# A nanobody against Regulator of sigma D

The target is Regulator of sigma D from Pseudoteredinibacter, and the binder is a 124-residue nanobody.

Target sequence: MLEHCRTQQELWGGVNRTLDGWFEARKQLLVEYAALCQRLDEQDSPALKARLRRFCQSLMDYVSAGHFEIYEQLQTESKRYQDEEALVMGYRLYKQLENCTELVLEFDQRYTSLDDLSNLTQDLSKLGLCLERRFFVEDSMVNIMHEAHREQAA

Starting nanobody: QVQLVESGGGLVQAGGSLRLSCAASRRTSYGNYMAWFRQAPGKEREFVAKIDSVYGRTTYGDSVKGRFTISRDKGKNTVYLQMDSLKPEDTAVYYCAATGGYIDDFSESNFDYWGQGTQVTVSS

The two are predicted to dock like this:
């Protein structure tokens, strides 16, 4: 019994740390996105290039923030409570998270060299729309986790 | 399994108002979007309004914008459609719909769960 309690406490502690890291990475990314967008008229400036480098780092930190671990926990909880609809929806949401990853990687690859910034405004706009979709999906996954706990308690 | 039940339909004179309700059997975890559609006799099903449960954002079809209001209670189990300035053209069966995924457009094919519908009749 104590071993099971410790194991579950360790699992929930890991998920909470992952969620904290996840939202902190998102917050930092949004700060850098906004700062970069305000500097787009500084074409070829060292300041713009420094901002772009920081943004790309924040972007890669964000996509590395443990989203699969949160998905696995959602699926585990959904199976424990035999919630087939949450299983199906969790899978759909996770697949939708992946849709943005390719665009993120292409953006990072294109702008790592800082050589050609001629399409930066357009590429940032496209990326911003994809990130907005991804944030909606992330928040939906968190909502499923919170709703499952509330419904079990009732 | 999510089940949706509409209520509040009926007969009303042109210029009048009705309030439709849609009760969902579960909270928003399966209903990231909830929407109203309508179908008049002999016509295809038409998007009316949607609301997301994540940020509360609303979208309206052009034919009802400014006259209809979609809302959700704080418990998020019930969605409402307030219909004001009703016209005979608003006569239709109104359906509640829900989906849990992100959607780009108002196509009925994006919605997984449907209610049985409630009749709204607007007399001239």
């Amino acid at each position: 019994m104590l071993e099971h309690c410790r194991t579950q406490q360790e699992l929930w502690g890991g998920v909470n740390r992952t969620l904290d890291g996840w939202f902190e990475a998102r917050k930092q990314l949004l700060v850098e996105y906004a700062a970069l967008c305000q500097r787009l008229d500084e074409q070829d400036s060292p300041a713009l290039k420094a901002r772009l480098r920081r943004f790309c780092q924040s972007l890669m930190d964000y996509v590395s923030a443990g989203h699969f671990e949160i998905y696995e926990q959602l699926q585990t909880e959904s199976k424990r409570y035999q919630d087939e609809e949450a299983l199906v929806m969790g899978y759909r949401l996770y697949k939708q998270l992946e849709n943005c990853t390719e665009l993120v990687l292409e953006f990072d690859q294109r702008y790592t060299s800082l050589d050609d910034l001629s399409n930066l405004t357009q590429d940032l706009s496209k990326l911003g729309l994809c990130l907005e979709r991804r944030f909606f999906v992330e928040d939906s996954m968190v909502n499923i986790m919170h709703e499952a706990h509330r419904e079990q308690a009732a | 399994q999510v089940q949706l039940v509409e209520s509040g339909g009926g007969l009303v004179q042109a210029g009048g108002s009705l309030r439709l309700s849609c009760a969902a059997s579960r909270r928003t975890s399966y209903g990231n979007y909830m929407a109203w559609f309508r179908q008049a006799p002999g016509k295809e099903r038409e998007f009316v309004a949607k609301i997301d449960s994540v940020y509360g954002r609303t979208t309206y079809g052009d034919s009802v914008k400014g006259r209809f209001t979609i809302s959700r209670d704080k418990g998020k189990n019930t969605v409402y459609l307030q219909m004001d300035s009703l016209k005979p053209e608003d006569t239709a069966v109104y359906y509640c719909a829900a989906t849990g995924g992100y959607i780009d457009d108002f196509s009925e094919s994006n919605f997984d769960y449907w209610g049985q519908g409630t009749q709204v009749t607007v007399s001239s």

The site is mostly helical. One stretch of the target presents Glu85, Met89, Arg92, Leu93 and Gln96, with Asp83 in an adjoining loop; another runs from Glu132 to Gln152 and includes Phe136 and Asp139. The nanobody approaches with its three binding loops, CDR1, CDR2 and CDR3.

Nothing here is measured: all structures and effects on binding come from computation. Each design is compared with the template, the best design up to that point. Numbering is sequential along each chain, not by an antibody scheme, and mutations always belong to the binder.

## 1. N32V/G100V

With N32V/G100V, predicted affinity is higher. In CDR1, Val32 gives up the hydrogen bond that asparagine makes to the target's Ser140 but stays against Phe136. In CDR3, Gly100 only grazes the target, whereas valine rests on its Val88, Met89 and Arg92. Added nonpolar contact may explain the gain, though neither mutation is tested alone. This design becomes the template.

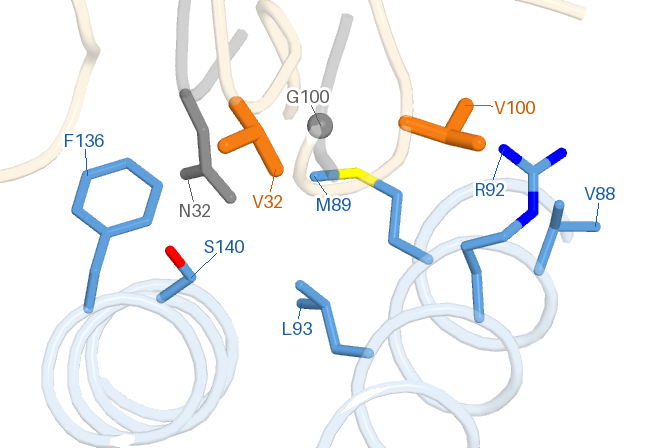
N32V/G100V near the target's Met89, Arg92, Phe136 and Ser140, with old side chains gray, new ones orange and target residues blue. These views use one predicted model apiece and draw its polar contacts as dashes; only those that persist from model to model count as bonds in the text.

## 2. Y33N/Y102R

Y33N/Y102R makes predicted affinity much lower, and no reliable binding pose emerges. In the template, both tyrosines lie against the target's Phe136. Tyr102, in CDR3, also touches the target's Arg133 and Val137 and hydrogen-bonds to Gln96 through its backbone. Losing two rings is probably costly, and arginine would bring positive charge close to the target's Arg133.

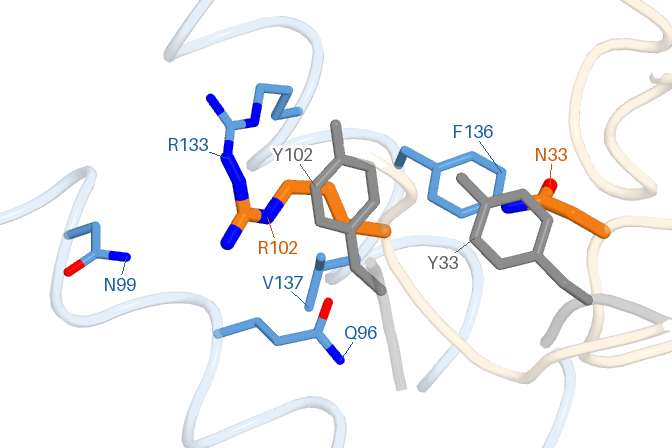
Y33N/Y102R beside the target's Gln96, Arg133, Phe136 and Val137.

## 3. Y33R/Y55D/D104G

For Y33R/Y55D/D104G, predicted affinity is far lower, with no dependable pose. The mutations remove two rings from the target's Phe136, along with the hydrogen bond from CDR2's Tyr55 to target Asp139 and the salt bridge from CDR3's Asp104 to target Arg133. Asp55 might also repel the target's Asp139. Any of these could contribute.

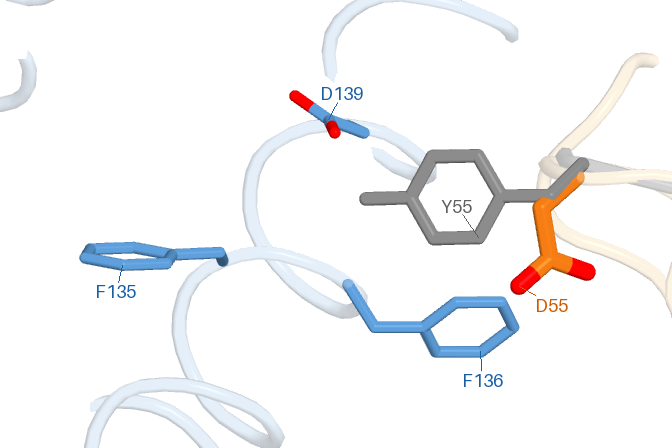
Y55D overlaid on the template's pose, with the target's Phe135, Phe136 and Asp139.

## 4. R27K/D52Y

Combining R27K and D52Y leaves predicted affinity much lower and the placement of the nanobody uncertain. Arg27 in CDR1 forms a salt bridge with the target's Glu151, and lysine preserves that charge. The more drastic change is in CDR2, where the short Asp52 sits against the target's Phe136 and a tyrosine may not fit.

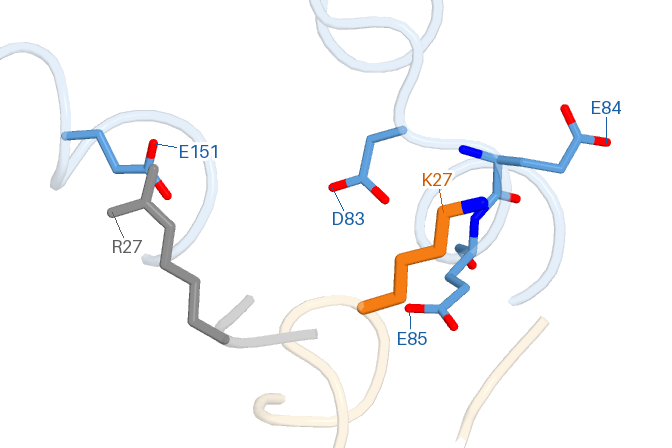
R27K overlaid on the template's pose, near the target's Asp83, Glu85 and Glu151.

## 5. R26K/D52K

R26K/D52K gives a much lower predicted affinity and no trustworthy pose. Arg26 in CDR1 has no lasting target contact in this template, so suspicion falls on position 52. Lysine there lengthens the side chain and reverses its charge right beside the target's Phe136.

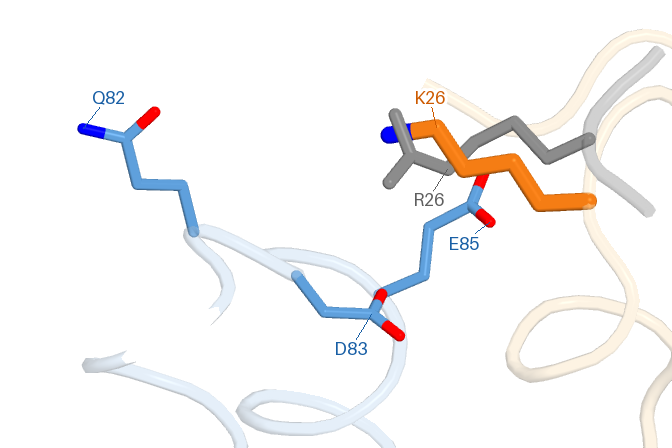
R26K overlaid on the template's pose, near the target's Gln82, Asp83 and Glu85.

## 6. D52T/Y102E

Under D52T/Y102E, predicted affinity is again far lower, and the complex cannot be modelled reliably. Glutamate at 102 replaces a ring with a charge against the target's nonpolar Phe136 and Val137. Threonine at 52 is small, so bulk cannot explain every result at that position. Aspartate itself may matter, although its one contact, with target Phe136, does not show why.

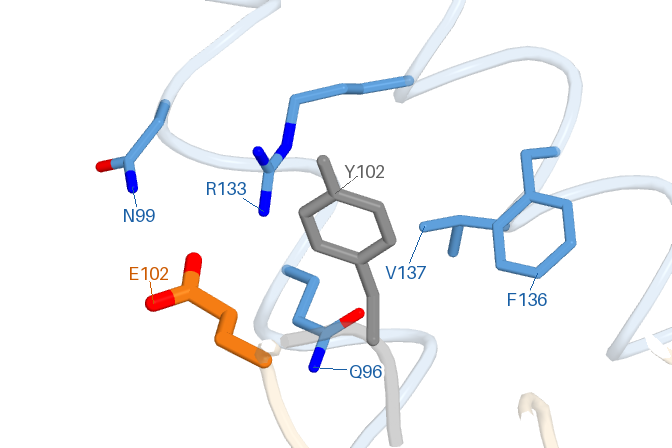
Y102E beside the target's Gln96, Arg133, Phe136 and Val137.

## 7. Y33A/S53D

The pair Y33A/S53D yields lower predicted affinity. In CDR2, Ser53 only brushes the target's Asn143, and aspartate gains a hydrogen bond to it. Ala33, however, loses tyrosine's contact with the target's Phe136. The new bond may not repay the lost ring, or the added charge may carry its own cost.

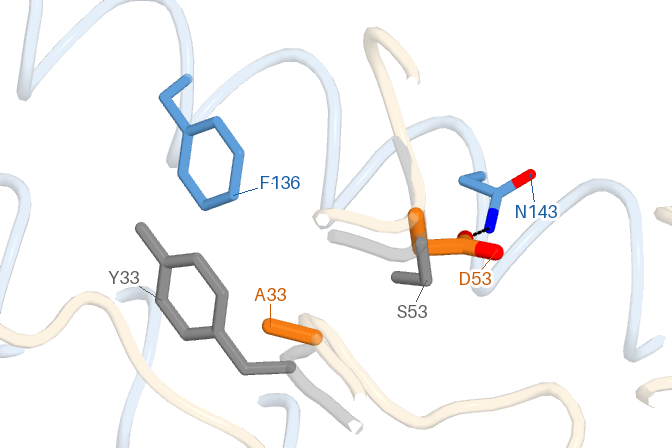
Y33A/S53D with the target's Phe136 and Asn143.

## 8. R26Q/S29I/Y55I

With R26Q/S29I/Y55I, predicted affinity is much lower and no convincing pose is found. Neither Arg26 nor Ser29 in CDR1 holds the target steadily, which makes Tyr55 the likeliest loss. Isoleucine is hydrophobic, but it offers neither a flat ring to the target's Phe136 nor a hydroxyl to its Asp139.

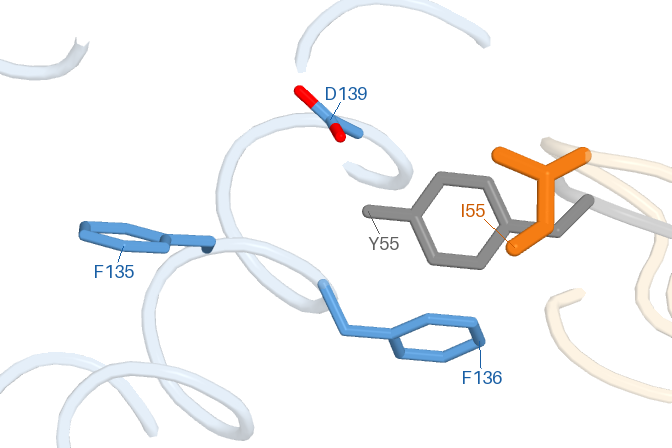
Y55I beside the target's Phe135, Phe136 and Asp139.

## 9. G31Q/Y55F/G101S

G31Q/Y55F/G101S results in far lower predicted affinity, without a well-defined pose. Phenylalanine keeps the ring at 55 but cannot hydrogen-bond to the target's Asp139. Gly31 in CDR1 skims the target's Met89, and Gly101 in CDR3 skims its Arg92, Leu93 and Gln96. Side chains there could crowd the interface or reshape the loops, so the missing hydroxyl is only one candidate cause.

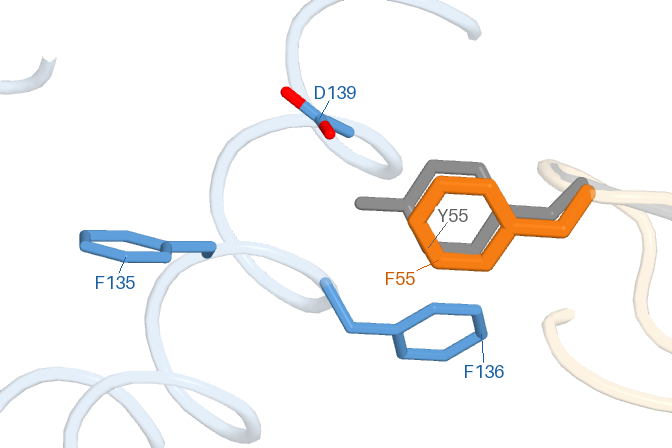
Y55F overlaid on the template's pose, with the target's Phe135, Phe136 and Asp139.

## 10. S29L/D112A

After S29L/D112A, predicted affinity is much lower. Leu29 reaches the target's Ile144 and Glu147, which serine does not, but Ala112 in CDR3 forfeits the salt bridge to target Arg92. The binder's Arg27 also comes near the like-charged target Arg150, and its Val54 loses contact with target Asp139. The electrostatic costs plausibly outweigh the new packing.

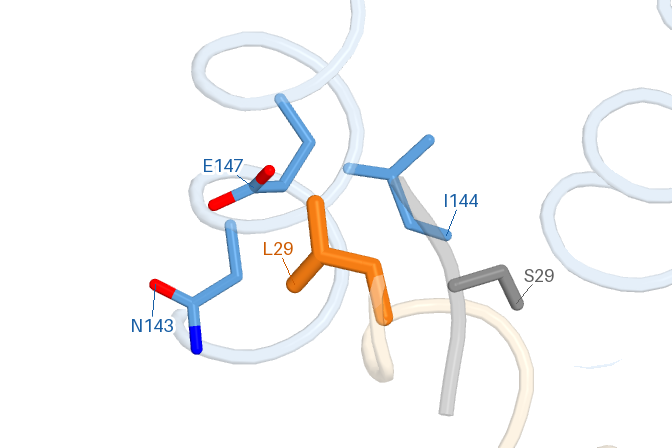
S29L near the target's Asn143, Ile144 and Glu147, with the template overlaid on the new pose.

## 11. S29Y/V100G

For S29Y/V100G, predicted affinity is higher. Tyr29 makes no stable target contact, and restoring Gly100 gives up valine's packing on the target's Val88, Met89 and Arg92, so the mutated residues' own contacts do not explain the result. The loops may settle differently: the binder's Val32 now also reaches target Leu93 and Ser140, and its Tyr113 meets target Met89. This is the new template, with Val32 retained.

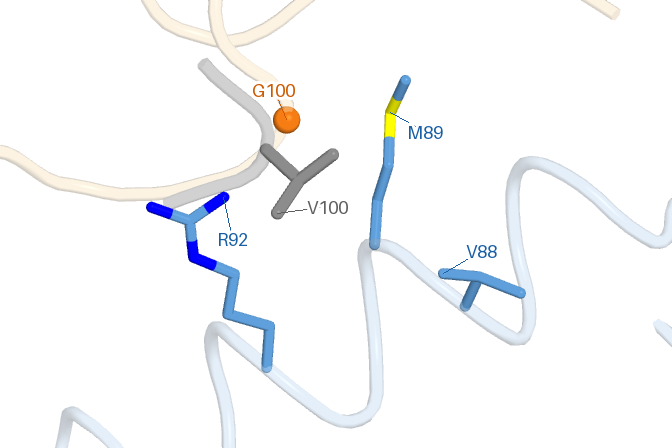
V100G beside the target's Val88, Met89 and Arg92.

## 12. G56D/G101L

G56D/G101L leads to lower predicted affinity. Position 56 in CDR2 stays clear of the target, while Leu101 presses on the target's Arg92 and Gln96. The binder gains a salt bridge from Arg26 to target Glu85 and a contact from Tyr55 to target His4, but Val32 and Tyr113 lose the contacts they acquired in design 11. Leucine may push the neighboring loop residues out of place.

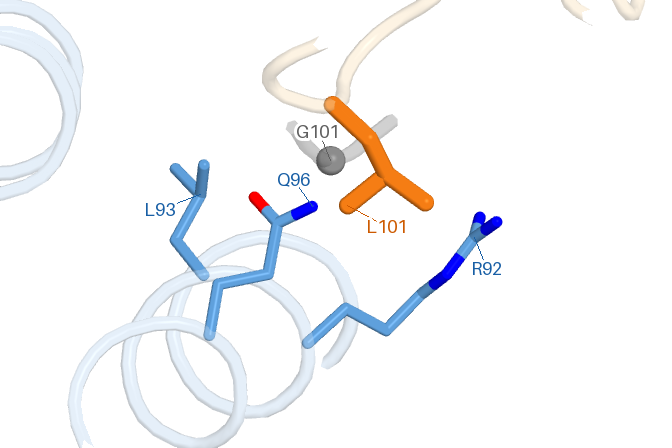
G101L beside the target's Arg92, Leu93 and Gln96.

## 13. V32S/G101L

With V32S/G101L, predicted affinity is lower as well. Ser32 hydrogen-bonds to the target's Ser140 and still touches Phe136, but loses Leu93. Leu101 covers the target's Met89, Arg92, Leu93 and Gln96, while the binder's Tyr113 leaves Met89 and its Tyr55 packs less against target Asp139. Both designs with Leu101 fall short, suggesting that filling this space disturbs more useful contacts.

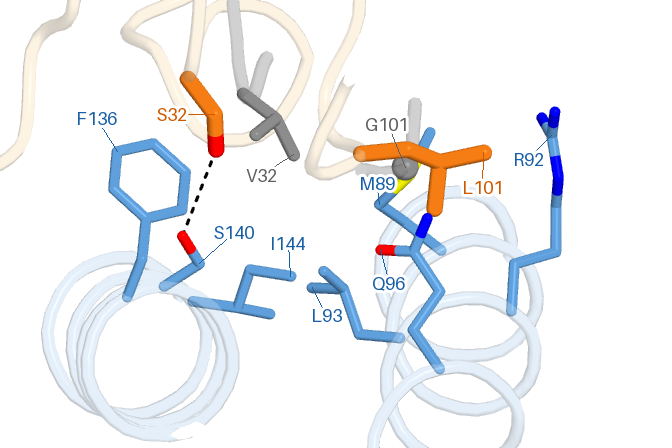
V32S/G101L among the target's Met89, Arg92, Leu93, Gln96, Phe136 and Ser140.

## 14. Y29F/S53T/V54A

The combination Y29F/S53T/V54A has higher predicted affinity. Unlike tyrosine, Phe29 settles on the target's Glu85 and Met89. Thr53, like serine, only brushes target Asn143, and the smaller Ala54 keeps target Phe136 and Asp139 while releasing Ser140.

In CDR1, Thr28 gains a hydrogen bond to target Asp83 and a contact with His149, and Tyr30 reaches target Asn143, although CDR3's Tyr113 leaves target Met89. A better-seated CDR1 may account for the gain, but the credit cannot be divided. All three mutations enter the template.

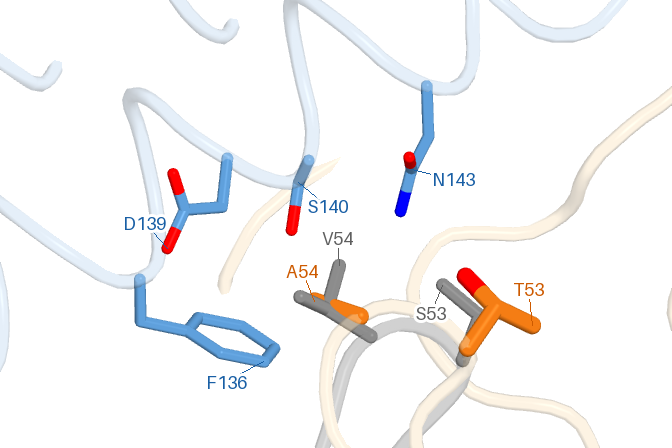
S53T/V54A beside the target's Phe136, Asp139, Ser140 and Asn143.

## 15. T53D/G100N/Y102L

For T53D/G100N/Y102L, predicted affinity is much lower. Asp53 hydrogen-bonds to the target's Asn143, Asn100 touches target Met89 and Arg92, and Leu102 keeps all of tyrosine's partners. The binder's Asp104 also regains its salt bridge to target Arg133. However, CDR1 loses contacts from Thr28 to target His149 and from Tyr30 to target Asn143 and Ile144. That loosening may matter, and leucine may cover target Phe136 less well than a ring.

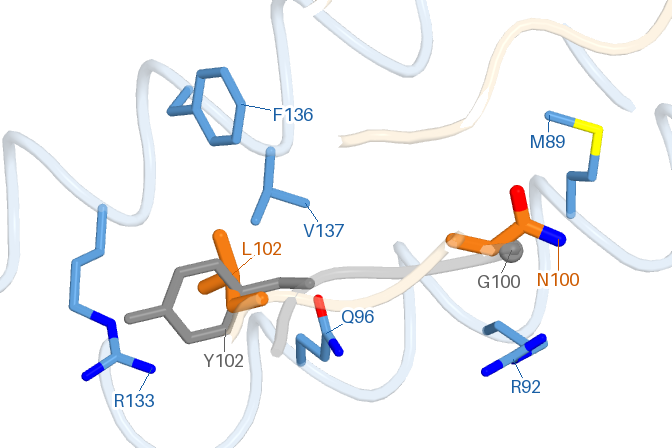
G100N/Y102L with the target's Met89, Arg92, Gln96, Arg133, Phe136 and Val137.

## 16. R26S/Y30M/Y102W

R26S/Y30M/Y102W leaves predicted affinity essentially unchanged. Trp102 reproduces tyrosine's backbone hydrogen bond to the target's Gln96 and its packing on Arg133, Phe136 and Val137. Ser26 loses the salt bridge that arginine now makes with target Asp83, and Met30 keeps target Asn143 and Ala148 but not Ile144. Either these changes are minor or they offset one another. The template stays.

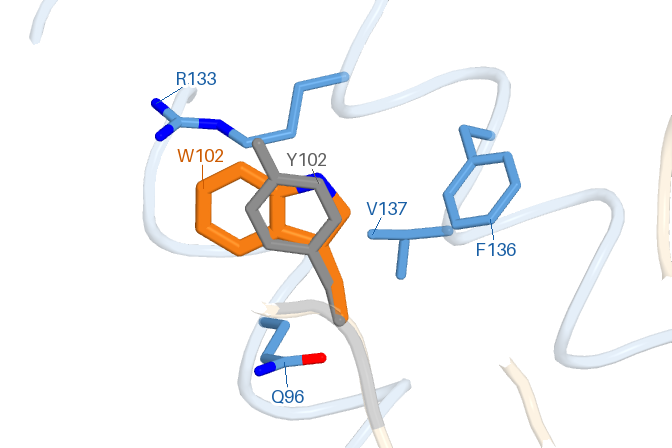
Y102W beside the target's Gln96, Arg133, Phe136 and Val137.

## 17. V32L/A54H/Y102S

With V32L/A54H/Y102S, predicted affinity is far lower and the pose is unresolved. All three original residues touch the target's Phe136. Leucine and histidine add bulk where small side chains fit, while serine strips away the ring at 102, so crowding and lost packing are both plausible.

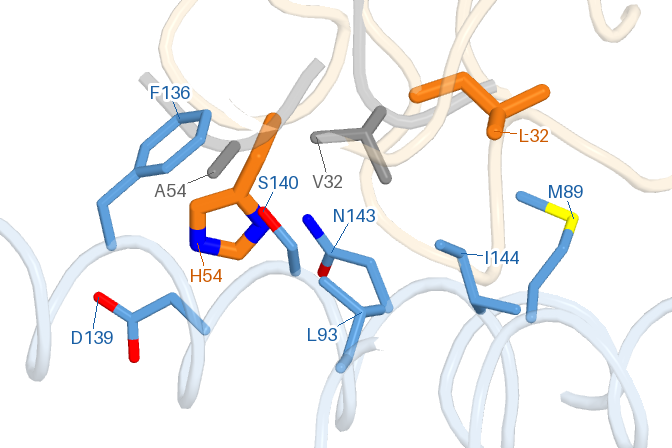
V32L/A54H overlaid on the template's pose, near the target's Leu93, Phe136, Asp139 and Ser140.

## 18. Y55F/Y102D/Y113I

Y55F/Y102D/Y113I gives much lower predicted affinity and no reliable pose. Phe55 cannot make tyrosine's hydrogen bonds to the target's Asp139 and Phe135 backbone. Asp102 puts a charge against target Phe136 and Val137, and Ile113 in CDR3 lacks the hydroxyl to bond with target Glu85. Each tyrosine removed has a distinct job, and the losses cannot be separated.

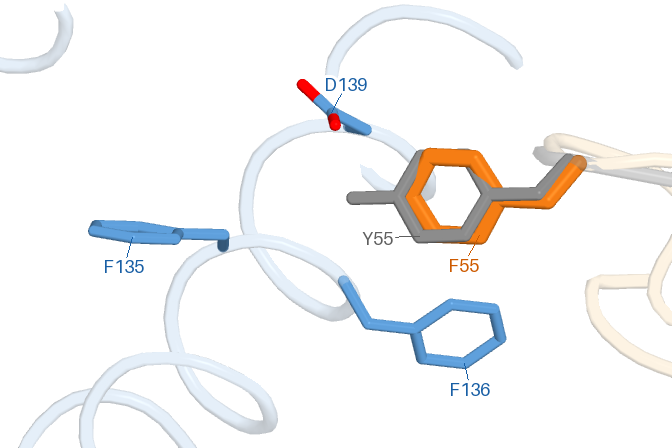
Y55F overlaid on the template's pose, with the target's Phe135, Phe136 and Asp139.

## The resulting nanobody

Design 14 is the best overall. It differs from the start by S29F/N32V/S53T/V54A, its predicted affinity is much higher, and its interface is modelled with confidence.

Final sequence: QVQLVESGGGLVQAGGSLRLSCAASRRTFYGVYMAWFRQAPGKEREFVAKIDTAYGRTTYGDSVKGRFTISRDKGKNTVYLQMDSLKPEDTAVYYCAATGGYIDDFSESNFDYWGQGTQVTVSS

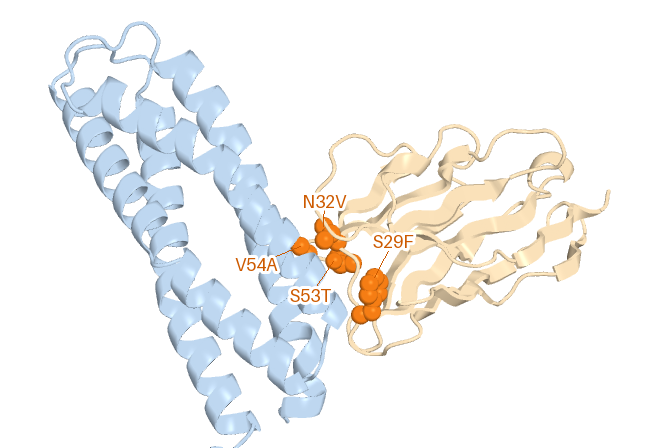
The whole final complex, with the target pale blue, the binder pale orange and side chains that differ from the start as orange spheres.

## What this target wants from a binder

The modelled interface centers on the target's Phe136, surrounded by the binder's Val32, Tyr33, Asp52, Ala54, Tyr55 and Tyr102. Since every design carries several mutations, the preferences at single positions remain inferences.

The predictions favor aromatic rings at 33 and 102, with tryptophan tolerated at 102, and tyrosine at 55, whose hydroxyl can bond to target Asp139. They favor compact nonpolar side chains at 32 and 54, aspartate at 52, and phenylalanine at 29 against target Met89. Glycine suits 101, and the best design also has it at 100.

Around this core, the favored design pairs the binder's Asp112 with target Arg92, its Arg57 with target Glu132, its Tyr113 with target Glu85 and its Thr28 with target Asp83. Binder positions 26 and 30 appear more forgiving.

The predictions argue against trading the central rings for small or charged residues, replacing Asp52, removing the charge at 112, or placing aspartate at 53 or leucine at 101. An added contact appears to help little when it unsettles those already in place.